Researcher: Our antibody Fv covers a patch of helices and their connecting loop near the N-terminus of a bacterial DNA-binding HTH domain-containing protein.

The target is: MNAGFETLIDHLVQGGFFLEEAVEILEKGMIERVLRRAEGNQSEAAKGLGIHRNTLLRKMVEYGIDGKRPRSKPVGKAGSSGKASDVPVRSRRRA

The starting design is: VH: EVQLQESGPGLVKPSETLSLTCTVSGFSLSKYGVSWVRQPPGKGLEWLGVMTQFGITYYNSVFKSRLTISKDNSKNQVSLKLSSVTAADTAVYYCARRSDKGLGLAYWGQGTLVTVSS VL: DIVLTQSPDSLAVSLGERATINCRASESLDFYGFDLLHWFQQKPGQPPKLLIYRASTRASGIPDRFSGSGSRTDFTLTISSLQAEDVAVYYCHQTYSYPWTFGGGTKVEIK

Computed backbone of the complex, before any changes:
Amino acid sequence: MNAGFETLIDHLVQGGFFLEEAVEILEKGMIERVLRRAEGNQSEAAKGLGIHRNTLLRKMVEYGIDGKRPRSKPVGKAGSSGKASDVPVRSRRRA
Amino acid sequence: EVQLQESGPGLVKPSETLSLTCTVSGFSLSKYGVSWVRQPPGKGLEWLGVMTQFGITYYNSVFKSRLTISKDNSKNQVSLKLSSVTAADTAVYYCARRSDKGLGLAYWGQGTLVTVSS
Amino acid sequence: DIVLTQSPDSLAVSLGERATINCRASESLDFYGFDLLHWFQQKPGQPPKLLIYRASTRASGIPDRFSGSGSRTDFTLTISSLQAEDVAVYYCHQTYSYPWTFGGGTKVEIK
């Protein structure tokens, strides 16, 4: 069993998070990462998340995730440096 | 609808125990924790501790040796006891509850002044 | 314990002008994409009033001239057009780890 995952669950329970708040953290984190990998392409991100595009759009509004596709300029290579939120993914020890 | 109200003696003698009660209505102590926060006159806010919905307490380390927080679910009350008080414990004491969204303390009692004086 | 340092301790701002208050945390308050920092307004004789939770989300009933920004360790409360009723002391507060702590406060006055 992953010790980092157990520590996260302990932190959520001890910190008094409601279950829906913990679900929000997971959903927001997955959405942001998949959008970054899809370079802002919402249709591809929704496909990767296994949800309908309209569901993705609704959750993005709910979580305050920028729905505006980054304006990309050719840089001569694949890959893009689109405007992604800075969302660190860490397991933190907690009081 | 959601209400918190602090009560207790306004005057406490040095070296004695300060004892306050927060009476709540409009929500269950089995679902929400209640924090105690104090404010010495003219000074900033100090978080003292919390009674969580699970009956676990966490205390400010400065006060931990003198501080006890307890609850009585049947009376909708959370109590604060601070032992061995001095004039430095003179403050307005508040109880507060988190919002329905996020952990911000959205609901506060009006506060009660406790003066520690001979 | 996480120390929250507010600056300035006080400021005077003309009516209609922008007031900016900073809060710096001694360690990151980022919990998996949520900054567990909150802002309060307190007027004399009243309990604190929640303005902003999780760094940037306005609490219910708070005018949109109040906004929060920043992340991790550096946070800002902005009042875009100061009004007379905004004269108060403002506090930042973290719920990232116990013990929860408050900043020292910033007093905002009319110039």

Modeller: None of these binders has been made or tested, and all structures and binding effects are predictions. Numbering is sequential along the heavy chain (HC), light chain (LC) and target. Each candidate is compared with the working design, the best so far.

Researcher: Consider LC Phe31→Tyr + Tyr32→Thr + Gly33→Glu + Phe34→Lys. Does it raise, lower or preserve binding?

Modeller: It lowers predicted binding. The original CDR-L1 aromatics cover target Leu8, His11, Leu12, Phe17 and Ile25, among others, while the LC Gly33 backbone hydrogen-bonds to target Lys28. The candidate has no reliable pose. Polar replacements probably suit this greasy surface poorly, though no single substitution can be blamed.

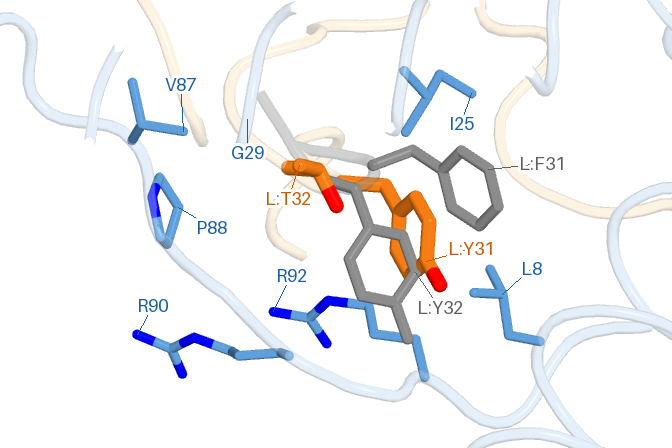
LC Phe31→Tyr + Tyr32→Thr overlaid near target Leu8 and Ile25, with old side chains gray, new ones orange and target residues blue. In every panel, a dashed line is a polar contact in that particular model; some don't hold up in repeat predictions, and the text doesn't count them.

Researcher: Would HC Tyr58→Phe + Leu103→Gln + LC Thr57→Ser + Tyr96→Asp bind any differently?

Modeller: Yes, more strongly in the prediction, so this becomes the working design. HC Phe58 rests against target Gln14, which tyrosine only grazed, and HC Gln103 keeps leucine's contact with target Phe17. LC position 96 loses its backbone hydrogen bond to target His11, and LC position 57 stays uninvolved. As the pose shifts, LC Tyr32 bonds to target His11 and LC Arg54 gains a salt bridge to target Glu21, while HC Arg98 releases target Gly16. The credit cannot be divided.

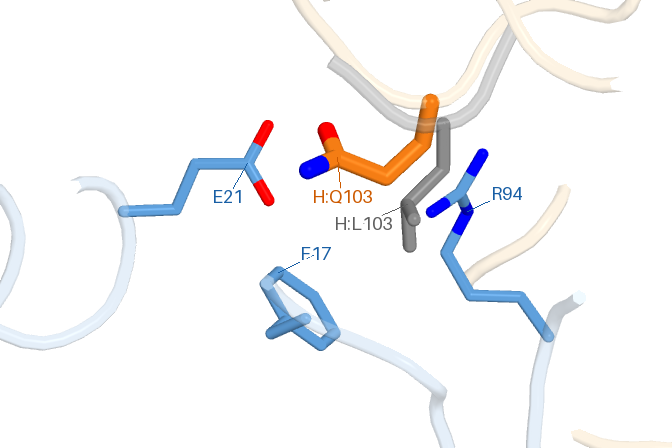
HC Leu103→Gln overlaid beside target Phe17 and Glu21.

Researcher: Is HC Gly102→Pro likely to hurt the interaction?

Modeller: Yes, it is predicted to hurt badly. Glycine just brushes target Glu21, and with proline the complex cannot be placed with confidence. Proline restricts the backbone and removes its amide hydrogen, which may disrupt the CDR-H3 conformation.

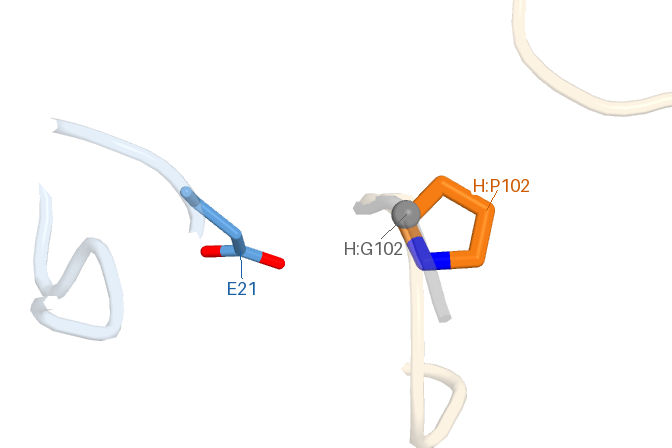
HC Gly102→Pro beside target Glu21.

Researcher: True or false: HC Arg98→Gly would cost some binding.

Modeller: True, much of the predicted binding is lost. Arginine lies against target Phe18 and forms a salt bridge with target Glu21. Glycine has no side chain for either job, and no dependable pose emerges.

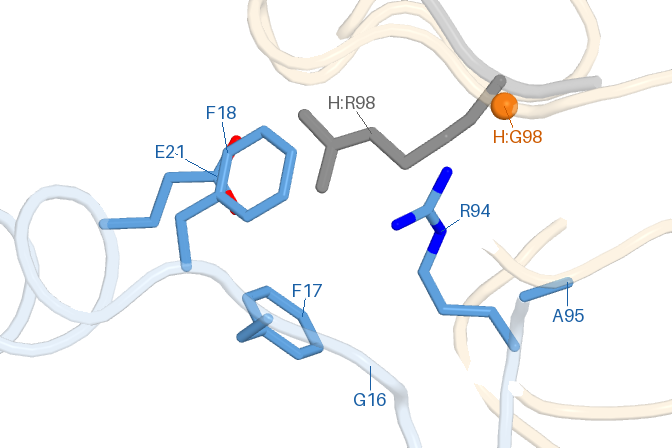
HC Arg98→Gly overlaid near target Phe18 and Glu21.

Researcher: Consider HC Arg98→Ile. What happens to binding?

Modeller: It drops sharply in the model, and the pose is uncertain. Isoleucine offers hydrophobic bulk but cannot pair with target Glu21. Together with glycine, this suggests that arginine's reach and positive charge matter.

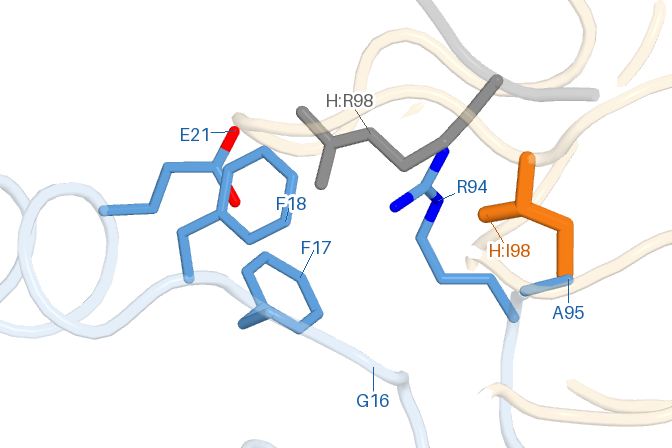
HC Arg98→Ile overlaid near target Phe18 and Glu21.

Researcher: Would HC Gln103→Val bind any differently?

Modeller: Yes, more weakly, by prediction. Glutamine contacts target Phe17, as leucine did, whereas valine yields no trustworthy pose. Being shorter and branched next to the backbone, it may fail to reach the ring.

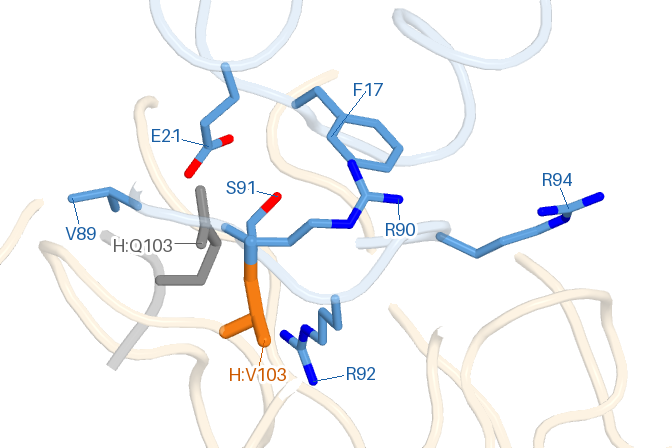
HC Gln103→Val near target Phe17 and Glu21.

Researcher: Is HC Phe58→Tyr + LC Leu29→Gly + Arg54→Asn + Pro99→Glu likely to hurt?

Modeller: No, predicted binding stays about the same, and the working design stands. LC Asn54 gives up arginine's salt bridges to target Glu21 and Glu24, and the shifted pose loses CDR-L1 contacts with target His11 and Lys28. Meanwhile HC Tyr58 adds target Val13 to its Gln14 contact, and other HC residues engage target Gln14 and Gly16. LC positions 29 and 99 have no lasting contact either way. Gains seem to offset losses.

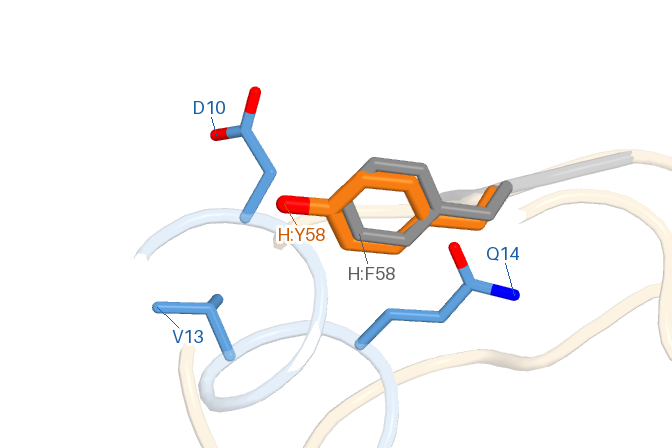
HC Phe58→Tyr overlaid beside target Val13 and Gln14.

Researcher: True or false: HC Phe54→Leu + LC Tyr98→Asn would cost some binding.

Modeller: True, the computed loss is large, with no settled pose. HC Phe54 sits on target Val13, and LC Tyr98 skims target Gln14 and Gly15. Smaller side chains may cover this stretch poorly, but either substitution could be responsible.

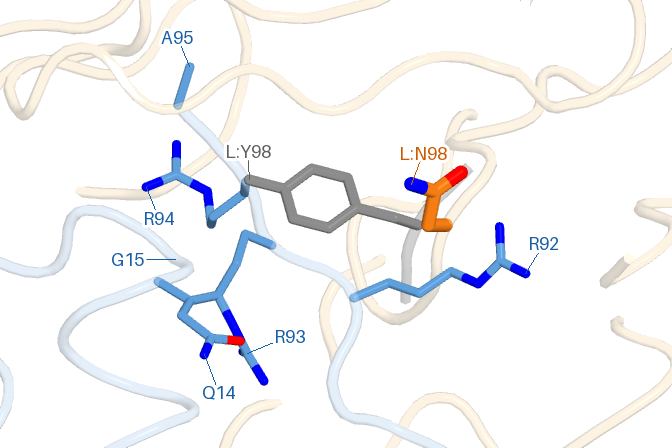
LC Tyr98→Asn overlaid near target Gln14 and Gly15.

Researcher: Consider HC Ile56→Leu. Does binding rise, fall or hold?

Modeller: It rises in the prediction, giving a new working design. Isoleucine has no persistent target contact, while leucine meets target Gln14, and the adjusted pose brings HC Gln53 onto target Gly16. Moving the branch outward along the side chain may let CDR-H2 fit more snugly.

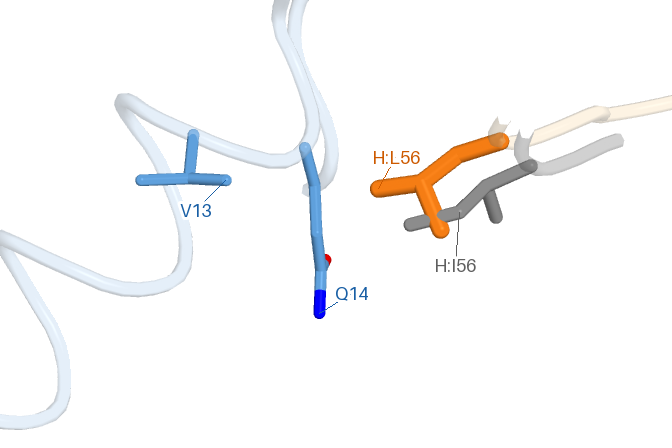
HC Ile56→Leu beside target Val13 and Gln14.

Researcher: Would HC Asp100→Met + LC Tyr98→Glu bind any differently?

Modeller: Yes, far more weakly as modelled, and without a credible pose. HC Asp100 only grazes target Phe18, but LC Tyr98 now hydrogen-bonds to the backbones of target Gln14 and Arg93 and lies against target Arg93 and Arg94. Glutamate lacks that ring, although the HC substitution could equally be the cause.

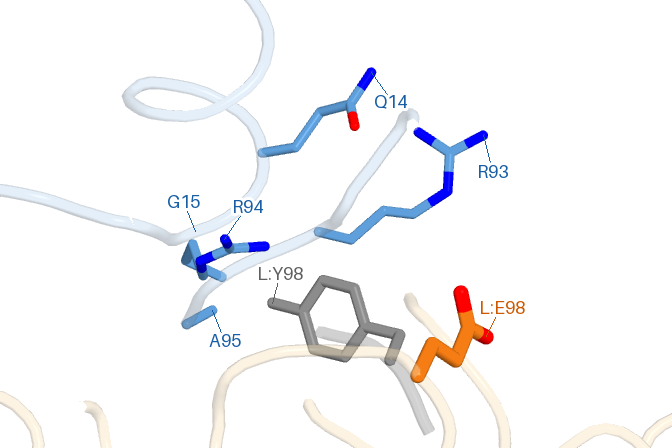
LC Tyr98→Glu overlaid near target Gln14, Arg93 and Arg94.

Researcher: Is HC Asp100→Leu likely to hurt?

Modeller: Yes, severely, according to the prediction. Like aspartate, leucine hardly touches target Phe18, and it also brushes target Glu21. Elsewhere, LC Tyr32 stops packing against target His11 and LC Arg54 loses target Glu21, while HC Val50 meets target Ala95. The local contacts don't explain so large a drop; aspartate may help shape CDR-H3.

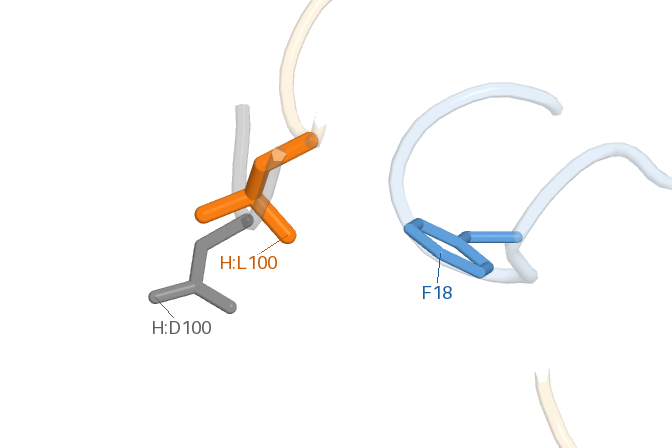
HC Asp100→Leu beside target Phe18.

Researcher: True or false: LC Ser28→Thr + Phe34→Leu would cost some binding.

Modeller: False, it gains predicted binding and becomes the working design. LC Leu34 keeps only target Ile25, where phenylalanine also covered target Glu24 and Lys28, and LC Thr28 loses serine's faint contact with target Arg90. The pose moves, with LC Tyr98 replacing HC Leu56 against target Gln14. Leucine suits a hydrophobic partner, but these contacts don't account for the gain, and neither substitution is isolated.

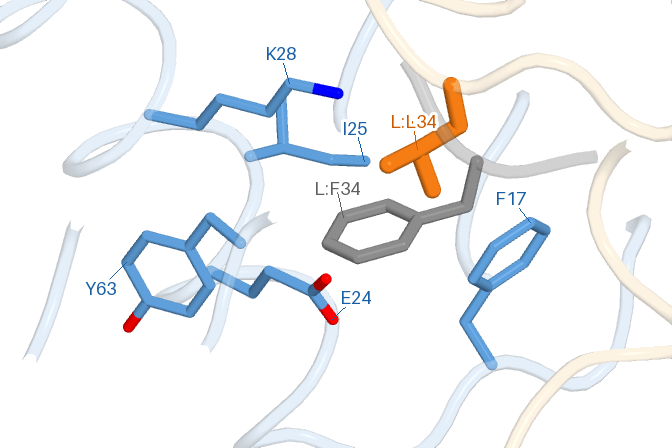
LC Phe34→Leu near target Glu24, Ile25 and Lys28.

Researcher: Consider LC Ser97→Asn. What does it do to binding?

Modeller: It roughly preserves predicted binding, so serine stays. Serine touches target Arg90; asparagine instead meets target Arg92 and Arg93, hydrogen-bonding to the latter's backbone, and HC Leu56 regains target Gln14. The target's tail may be flexible enough to trade one set of contacts for another.

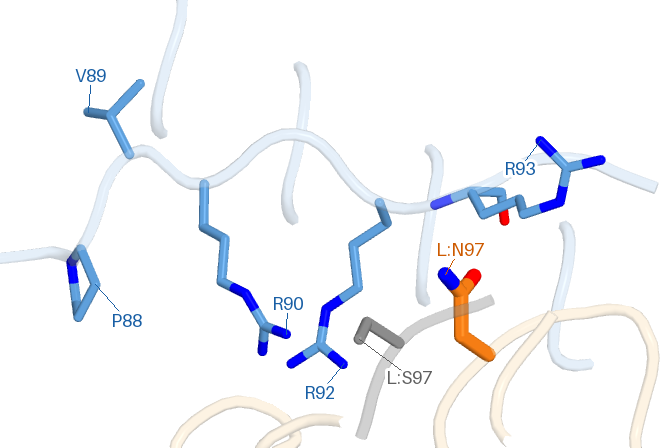
LC Ser97→Asn near target Arg90, Arg92 and Arg93.

Researcher: Would HC Phe54→Ile + Arg98→Tyr + LC Tyr32→Phe + Arg54→Phe bind any differently?

Modeller: Yes, predicted binding is much weaker, with the pose unresolved. The candidate removes the arginines paired with target Glu21 and Glu24, the ring on target Val13, and the hydroxyl of LC Tyr32, its likely link to target His11. Losing HC Arg98 could be enough, judging by the earlier substitutions there.

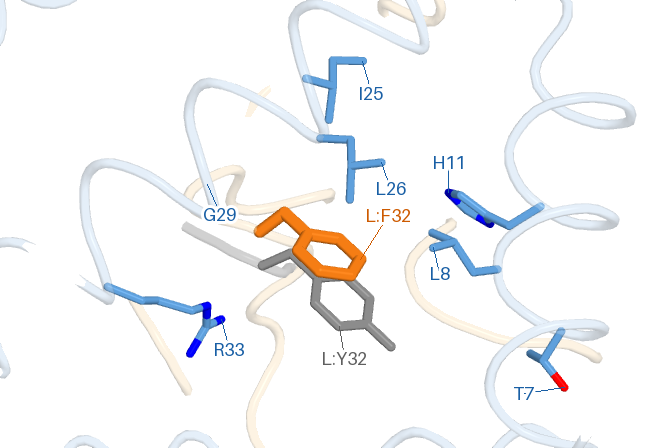
LC Tyr32→Phe near target Leu8, His11 and Ile25.

Researcher: Is HC Gly102→Glu likely to hurt?

Modeller: Yes, it is expected to. Where glycine makes only glancing contact, glutamate puts negative charge near target Glu21 and Glu24. In the shifted pose, LC Arg54 loses target Glu21, LC Tyr32 leaves target Ile25, and LC Arg72 approaches the like-charged target Lys73. Repulsion probably contributes, and the proline result suggests glycine's flexibility also matters.

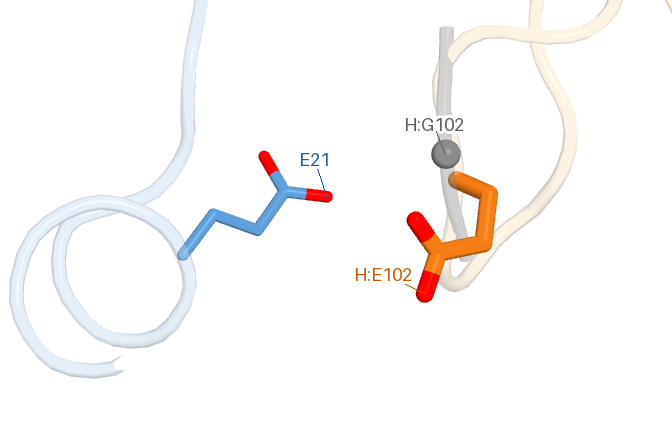
HC Gly102→Glu beside target Glu21.

Researcher: True or false: LC Ser97→Arg would cost some binding.

Modeller: False, predicted binding is essentially retained, and the working design is unchanged. Arginine loses serine's contact with target Arg90 and finds no stable partner, while HC Leu56 returns to target Gln14. This LC position appears tolerant.

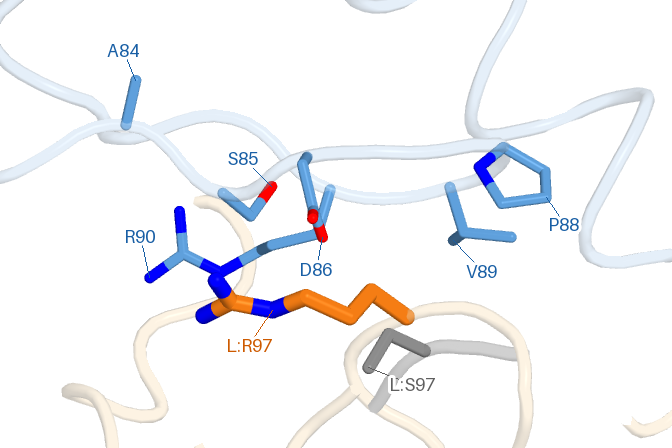
LC Ser97→Arg near target Pro88, Val89 and Arg90.

Researcher: Consider HC Asp100→Arg + LC Phe31→Tyr + Asp96→Gln + Pro99→Lys. Does it raise, lower or preserve binding?

Modeller: It lowers predicted binding greatly, leaving no convincing pose. LC Asp96 by now forms a salt bridge with target Arg90, which neutral glutamine cannot, and LC Tyr31 brings a hydroxyl to the hydrophobic patch around target Leu12, Phe17 and Ile25. HC Asp100 and LC Pro99 make little or no contact, though replacing that aspartate has been costly before. The causes cannot be separated.

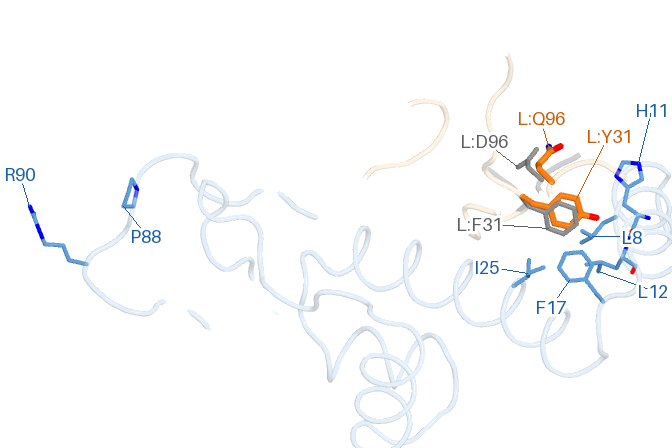
LC Phe31→Tyr + Asp96→Gln near target Leu12, Phe17, Ile25 and Arg90.

Researcher: Which design is best overall?

Modeller: The one carrying HC Ile56→Leu + Tyr58→Phe + Leu103→Gln + LC Ser28→Thr + Phe34→Leu + Thr57→Ser + Tyr96→Asp. Its predicted binding is far better than the start's, and its interface is modelled with confidence.

Its sequence is: VH: EVQLQESGPGLVKPSETLSLTCTVSGFSLSKYGVSWVRQPPGKGLEWLGVMTQFGLTFYNSVFKSRLTISKDNSKNQVSLKLSSVTAADTAVYYCARRSDKGQGLAYWGQGTLVTVSS VL: DIVLTQSPDSLAVSLGERATINCRASETLDFYGLDLLHWFQQKPGQPPKLLIYRASSRASGIPDRFSGSGSRTDFTLTISSLQAEDVAVYYCHQTDSYPWTFGGGTKVEIK

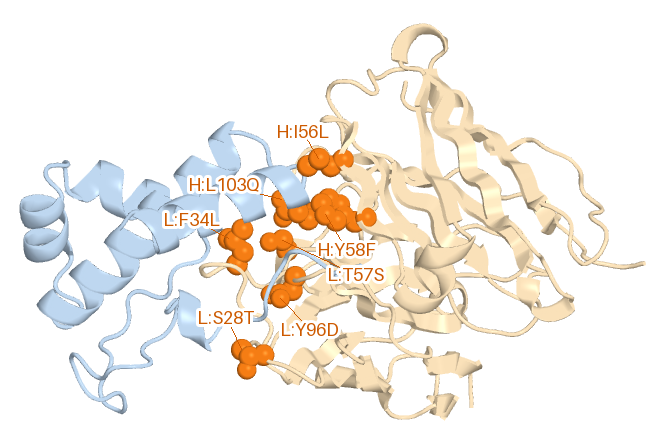
The whole final complex, with the target pale blue, the binder pale orange and side chains that differ from the start as orange spheres.

Researcher: What does this target want from a binder?

Modeller: The predictions favor hydrophobic cover for target Leu8, Leu12, Phe17 and Ile25, supplied by LC Phe31, Tyr32 and Leu34, with LC Tyr32 also bonding to target His11. Rings at HC Phe54, HC Phe58 and LC Tyr98 cover target Val13 and Gln14, and leucine is preferred to isoleucine at HC position 56. LC Asp96 pairs with target Arg90. Support for several of these comes only from contacts and combined substitutions.

The clearest preferences lie in CDR-H3: HC Arg98 for target Phe18 and Glu21, aspartate at 100, glycine at 102, and a longer side chain at 103, where glutamine contacts target Phe17 and hydrogen-bonds to target Glu21. LC Arg54 complements target Glu21 and Glu24, although its loss can apparently be offset, and LC position 97 is permissive. The predictions argue against negative charge beside those target glutamates, proline at HC position 102, leucine at HC position 100, and a wholesale polar replacement of the CDR-L1 aromatics.